The site on TnpV, a protein from Enterococcus faecalis, posed a mixed chemical problem. Its helices, strands and loops placed hydrophobic side chains among acidic and basic ones, so a binder had to cover nonpolar surface while leaving charged groups with partners or access to water.

Target sequence: MNLTYKENEDGVLIPQLAYPDNEPLGRFGTIALDRLEEKSKGRYTAMLMKGTLMTYGHQIEEKMNQRISELETLFEEQQPLTREQQMDTMTAWKIREQFRQQAIEVAMKEIIG

Starting design, a helical minibinder of 69 residues: SDEELFGSEAENQALFERFKAQEFHLLTQEFGMTPDEAWRQVERQIDEMHKQARAYRTGDPAARRAAQQ

Folding the sequences together gives this model.
Amino acid sequence: MNLTYKENEDGVLIPQLAYPDNEPLGRFGTIALDRLEEKSKGRYTAMLMKGTLMTYGHQIEEKMNQRISELETLFEEQQPLTREQQMDTMTAWKIREQFRQQAIEVAMKEIIG
Amino acid sequence: SDEELFGSEAENQALFERFKAQEFHLLTQEFGMTPDEAWRQVERQIDEMHKQARAYRTGDPAARRAAQQ
């Protein structure tokens, strides 16, 4: 791999890397990249040098959001709100928020680990 | 698949080791560094790349411009 370099103010030569994906990461993409860096410095650095790290982070973010939505639907199908619960807006919101938190926990374990 | 897009763990680790070896060779052979000096410089380069990547992730336009320069 041939890299070009630029010297920073401290005199350190810094490889000039491409960052092809400009959208900021959300919560889940950020967590995924933090865990990748912790678990495997080599894989993280290689993907950074190849310019694929942000794309990976965005793909994890999208997979998480899609999976959370699927699990929320599944949980509500398994435990449908009663008529009384559906007619109470605050209660319905609380129950669905509980489904969302459970979905996040499951999706995190499945996709990020 | 994720391995086709991002490389396997083994492929990425090999790329990382090759980067370090190439930088070490350059620093010792062309810049005249001792092995210890060269390894410290390689570690500083990696640390700086990681700092820039983290700044880029924040979405701050100034941080992103710095990371792209």

All structures and binding effects described here were predicted by computation, not measured in experiments. Each variant was made from the working design, the best so far, and compared with it.

## Variant 1: Leu26Met and Gln41Met

Leu26, in the binder's second helix, had no consistent target contact, and Gln41, in its third, only grazed target Val12 and Leu13. With methionine at both positions, the variant ranked higher and became the working design. Met26 packed against target Tyr5 and Met41 against target Val12, although binder Asp2 lost its salt bridge to target Lys63. Added nonpolar contact probably helped, but neither substitution was tested alone.

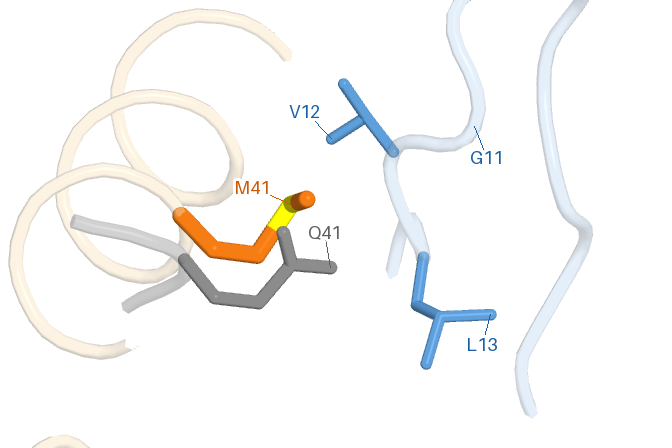
Gln41Met beside target Gly11, Val12 and Leu13, with the old side chain gray, the new one orange and target residues blue. Dashes in these pictures mark polar contacts in a single prediction; a bond that most other predictions lack is treated as absent in the text.

## Variant 2: Phe16Gln and Gln52His

Phe16, in helix 2, lay against target Lys41, Gly42 and Thr45, while Gln52, in helix 3, brushed target Ile14 and Tyr19. The predicted effect was strongly negative. Gln16 hydrogen-bonded to the backbone of target Gly42 and His52 met target Tyr19, but the binder shifted, and its Phe6 lost several partners. Removing the aromatic ring may have unseated helix 2, though His52 could also have contributed.

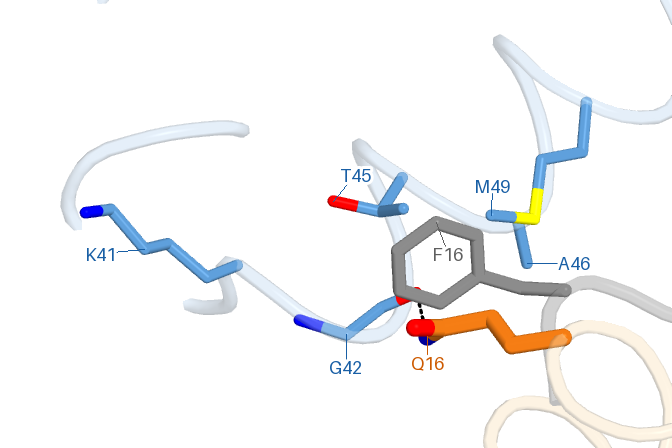
Phe16Gln with target Lys41, Gly42, Thr45, Ala46 and Met49.

## Variant 3: Arg64Phe

Arg64, in helix 4, donated a hydrogen bond to the backbone of target Asn22. Phenylalanine left the ranking essentially unchanged and was not kept. Its ring reached target Tyr19, which binder Ala67 no longer touched, suggesting an even exchange of contacts.

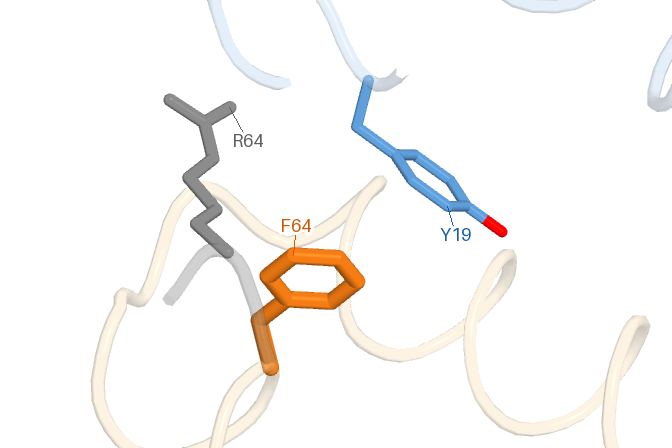
Arg64Phe near target Tyr19, with the old binder overlaid on the new pose.

## Variant 4: Gln69Phe

The binder's terminal Gln69 made only glancing contact with target Lys6 and Gln16. The predicted effect was neutral, so glutamine stayed. Phe69 found no lasting partner, and a hydrophobic ring presumably offered little without a surface to bury against.

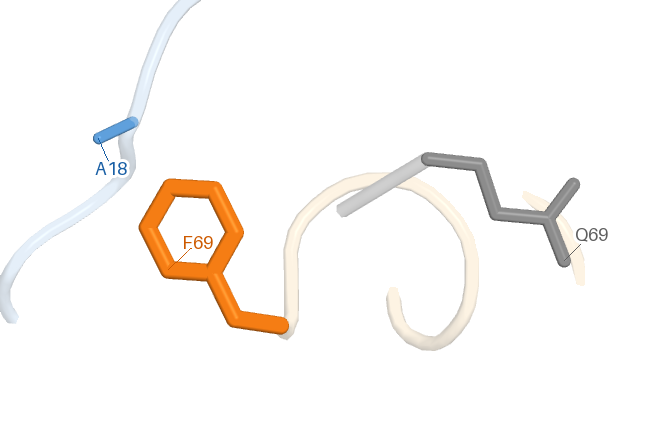
Gln69Phe near target Ala18, with the old binder overlaid on the new pose.

## Variant 5: Phe19Leu

From helix 2, Phe19 contacted a hydrophobic cluster of target Leu3, Pro15 and Met49. With leucine, the modelled interaction became much weaker. Leu19 touched target Ala46, Met49 and Lys50 in a shifted pose, and binder Phe6 was displaced from several contacts. Hydrophobicity alone seemed insufficient: the cluster probably needed the reach and flat shape of the ring.

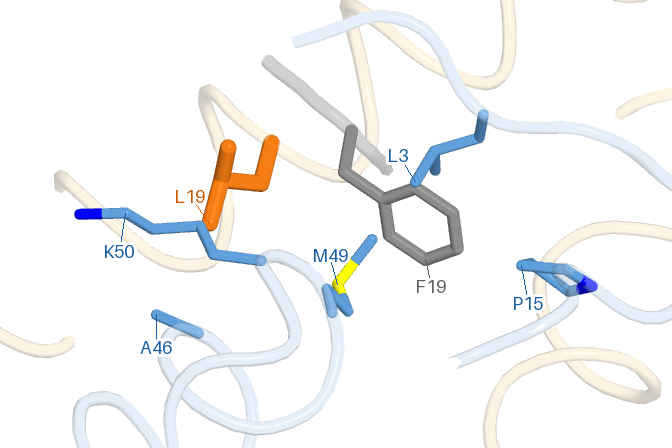
Phe19Leu with target Leu3, Pro15, Ala46, Met49 and Lys50.

## Variant 6: Phe6Thr and Met49Pro

Phe6, in helix 1, nestled among target Met47, Thr52, Thr55, Tyr56 and Gln59. The binder's Met49, in helix 3, touched target Pro15 and Leu17. This variant ranked far lower, and no reliable bound arrangement emerged from which to read contacts. Threonine may have underfilled the pocket, and proline, which lacks a backbone amide hydrogen, may have disrupted the helix. The two effects could not be separated.

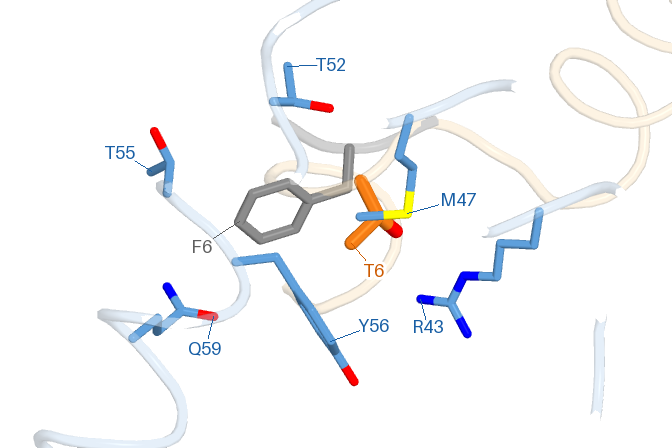
Phe6Thr overlaid on the earlier design's pose, with target Arg43, Met47, Thr52, Thr55, Tyr56 and Gln59.

## Variant 7: Leu5Phe and Glu9Ala

Leu5, in helix 1, skimmed target Thr52 and Gln59. Glu9, in helix 2, hydrogen-bonded to target Ser40 and rested against target Arg43. The modelled interaction held about steady, and neither substitution was retained. Phe5 packed against target Thr52 and Thr55, while Ala9 kept the arginine contact without the hydrogen bond. A gain may have offset a loss, or both may have mattered little.

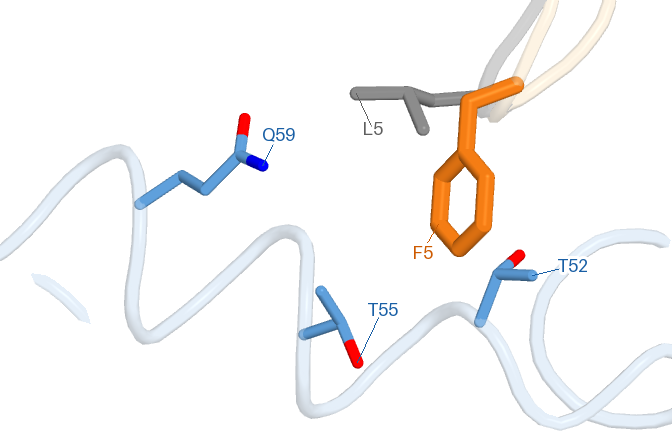
Leu5Phe beside target Thr52, Thr55 and Gln59.

## Variant 8: Ala66Tyr

Ala66, in helix 4, scarcely reached target Gln16. Tyrosine ranked about level with it and was not adopted. The ring lay against target Lys6, a contact perhaps too peripheral to add much.

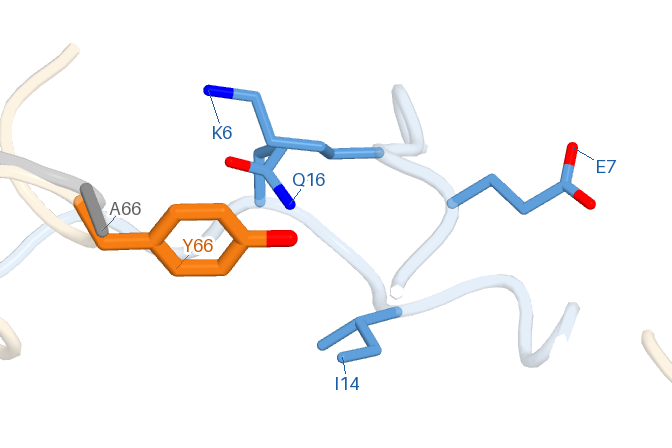
Ala66Tyr with target Lys6, Glu7, Ile14 and Gln16.

## Variant 9: Thr58Arg

Thr58, at the end of helix 3, lightly touched target Pro24. Arginine here was expected to enhance affinity, and it entered the working design. Arg58 formed a salt bridge with target Asp34, and binder Arg64 gained contact with target Pro24. The long, positive side chain probably helped by reaching a carboxylate that threonine could not.

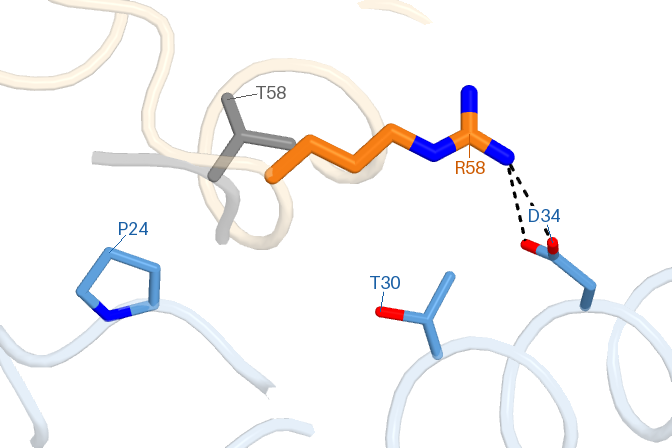
Thr58Arg with target Pro24, Thr30 and Asp34.

## Variant 10: Gln45Ile

Gln45, in helix 3, hydrogen-bonded to the backbone of target Leu13. Isoleucine had a negative predicted effect. It packed against target Pro15 but could not make that bond, and the nonpolar contact apparently failed to compensate for leaving a strand's backbone group without its partner.

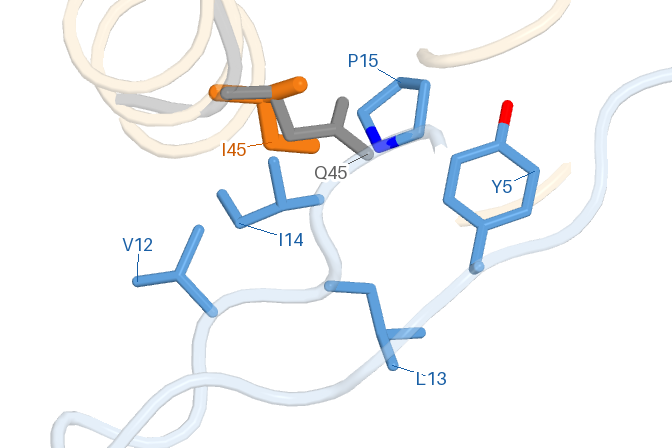
Gln45Ile with target Tyr5, Val12, Leu13, Ile14 and Pro15.

## Variant 11: Arg57Tyr

Arg57, in helix 3, had many target partners: salt bridges to Asp34 and Glu37, a hydrogen bond to Tyr44, and packing against Leu25, Leu33 and Met54. The modelled interaction grew stronger with tyrosine, which was carried forward. Tyr57 preserved that packing, the bond to target Tyr44 and a backbone hydrogen bond with target Leu25. It also touched target Thr30 and hydrogen-bonded to target Asp34. A rigid ring with a polar tip probably suited this partly hydrophobic pocket well enough to outweigh the lost salt bridges.

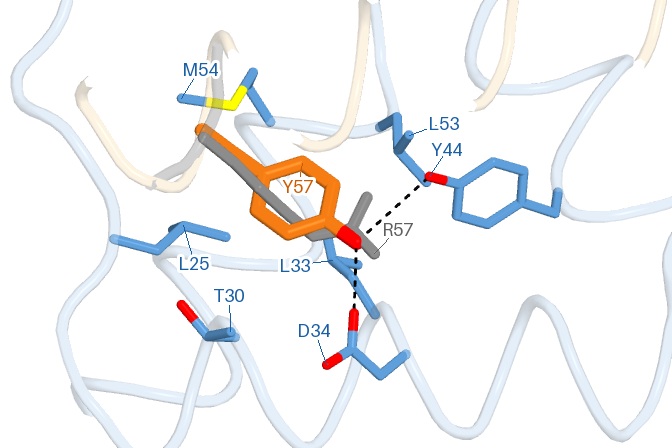
Arg57Tyr among target Leu25, Thr30, Leu33, Asp34, Tyr44 and Met54.

## Variant 12: Tyr57Arg and Gly59Pro

Tyr57 occupied the pocket just described, and Gly59, in the following loop, grazed target Pro24. Replacing both was expected to reduce affinity sharply. Arg57 paired with target Asp34, while binder Arg58 lost its bridge to that residue. Undoing the tyrosine substitution likely explained part of the drop. Because this loss exceeded the earlier gain, proline may also have strained the loop.

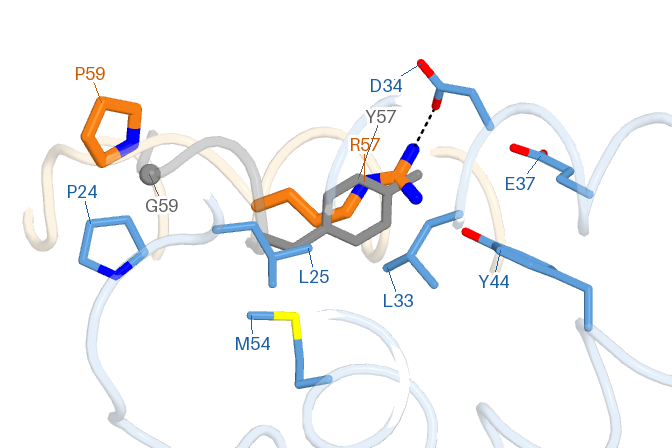
Tyr57Arg and Gly59Pro with target Pro24, Leu25, Leu33, Asp34, Glu37, Tyr44 and Met54.

## Variant 13: Met49Phe and Gln52Glu

In helix 3, binder Met49 now touched target Pro15 and the target's own Met49, while Gln52 brushed target Ile14 and Tyr19. The pair of substitutions ranked much lower. Phe49 gained target partners, including Ile14 and Leu48, and Glu52 formed a salt bridge with target Lys6. However, binder Glu48 came near the like-charged target Asp10, and binder Tyr57 lost its bond to target Tyr44. Added bulk or charge may have disturbed the wider fit, but neither substitution could be singled out.

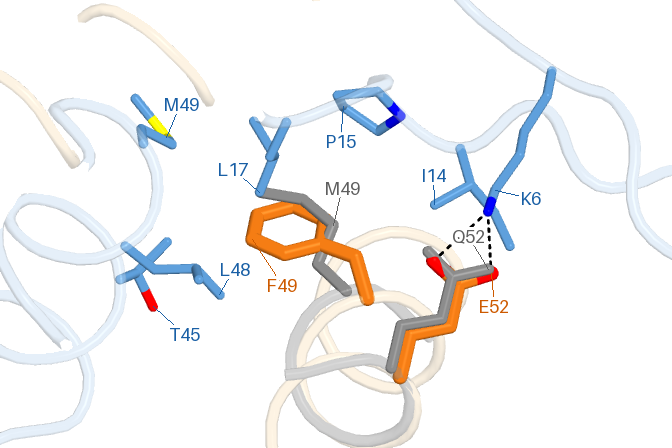
Met49Phe and Gln52Glu with target Lys6, Ile14, Pro15, Leu17, Thr45, Leu48 and Met49.

## Variant 14: Phe6Tyr

Phe6 still sat in the pocket lined by target Met47, Tyr56 and their neighbors, with a backbone hydrogen bond to target Lys50. Adding a hydroxyl made no appreciable difference to predicted affinity, and phenylalanine remained. Tyr6 kept those contacts and hydrogen-bonded to target Gln59. The ring probably did most of the work, with the new bond merely replacing one to water.

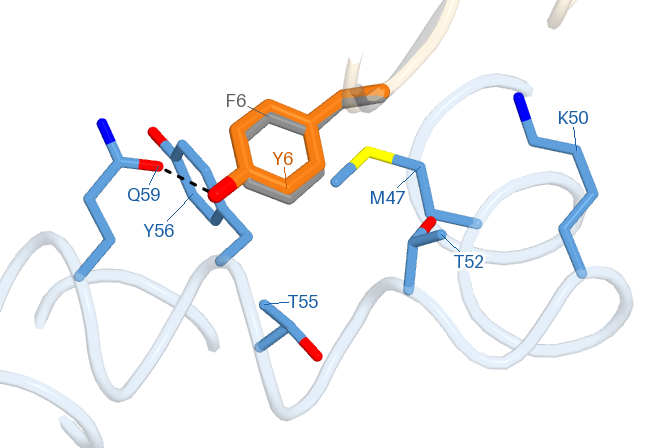
Phe6Tyr among target Met47, Lys50, Thr52, Thr55, Tyr56 and Gln59.

## Variant 15: Asn12Asp

Asn12, in helix 2, touched target Arg43 and Ala46 and hydrogen-bonded to target Lys50. The ranking hardly moved, so asparagine was retained. Asp12 formed salt bridges with both basic residues, but the cost of stripping water from the charges may have cancelled the benefit.

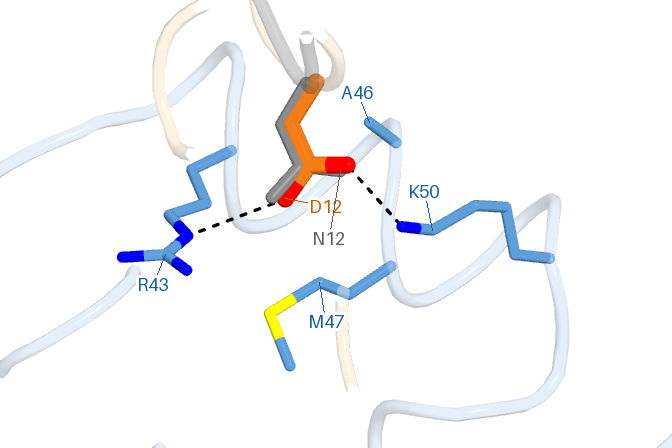
Asn12Asp with target Arg43, Ala46, Met47 and Lys50.

## Variant 16: Glu23Phe

Glu23, in helix 2, both lay against and hydrogen-bonded to target Tyr5. Phenylalanine weakened the modelled interaction. Its ring contacted target Leu3, Tyr5 and Pro15, but the hydrogen bond disappeared, and binder Leu15, Phe16 and Gln22 lost some packing. The substitution probably sacrificed a useful polar pairing and unsettled the helix's fit.

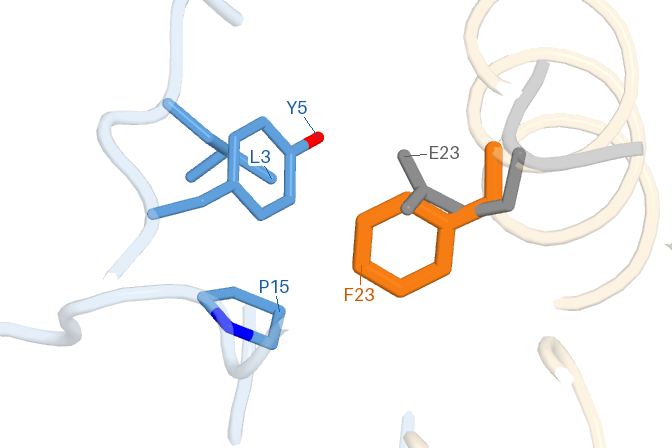
Glu23Phe with target Leu3, Tyr5 and Pro15.

## The resulting design

Variant 11 was the best overall, carrying Leu26Met, Gln41Met, Arg57Tyr and Thr58Arg. It ranked far higher than the starting design, and its interface was predicted with confidence.

Final sequence: SDEELFGSEAENQALFERFKAQEFHMLTQEFGMTPDEAWRMVERQIDEMHKQARAYYRGDPAARRAAQQ

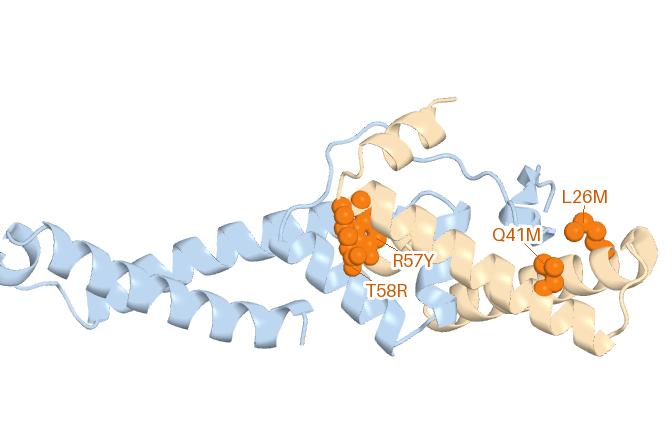
The final complex, with the target pale blue, the binder pale orange and side chains that differ from the start as orange spheres.

The predictions favored a binder anchored by aromatic rings: phenylalanine or tyrosine at position 6, phenylalanine at 19 and probably 16, and tyrosine at 57. Methionines at 26 and 41 were favored as a pair against the target's strands. The preferred polar residues had specific partners, with binder Glu23 meeting target Tyr5, Gln45 the backbone of target Leu13, and Arg58 target Asp34.

The predictions argued against shrinking the aromatic anchors or trading the hydrogen bonds at binder positions 23 and 45 for hydrophobic contact. Proline at 49 or 59, and Phe49 with Glu52, also looked best avoided, although that evidence came only from paired substitutions. Extra rings near the binder's C terminus brought no predicted benefit, and new contacts elsewhere tended to help only when the existing anchors stayed in place.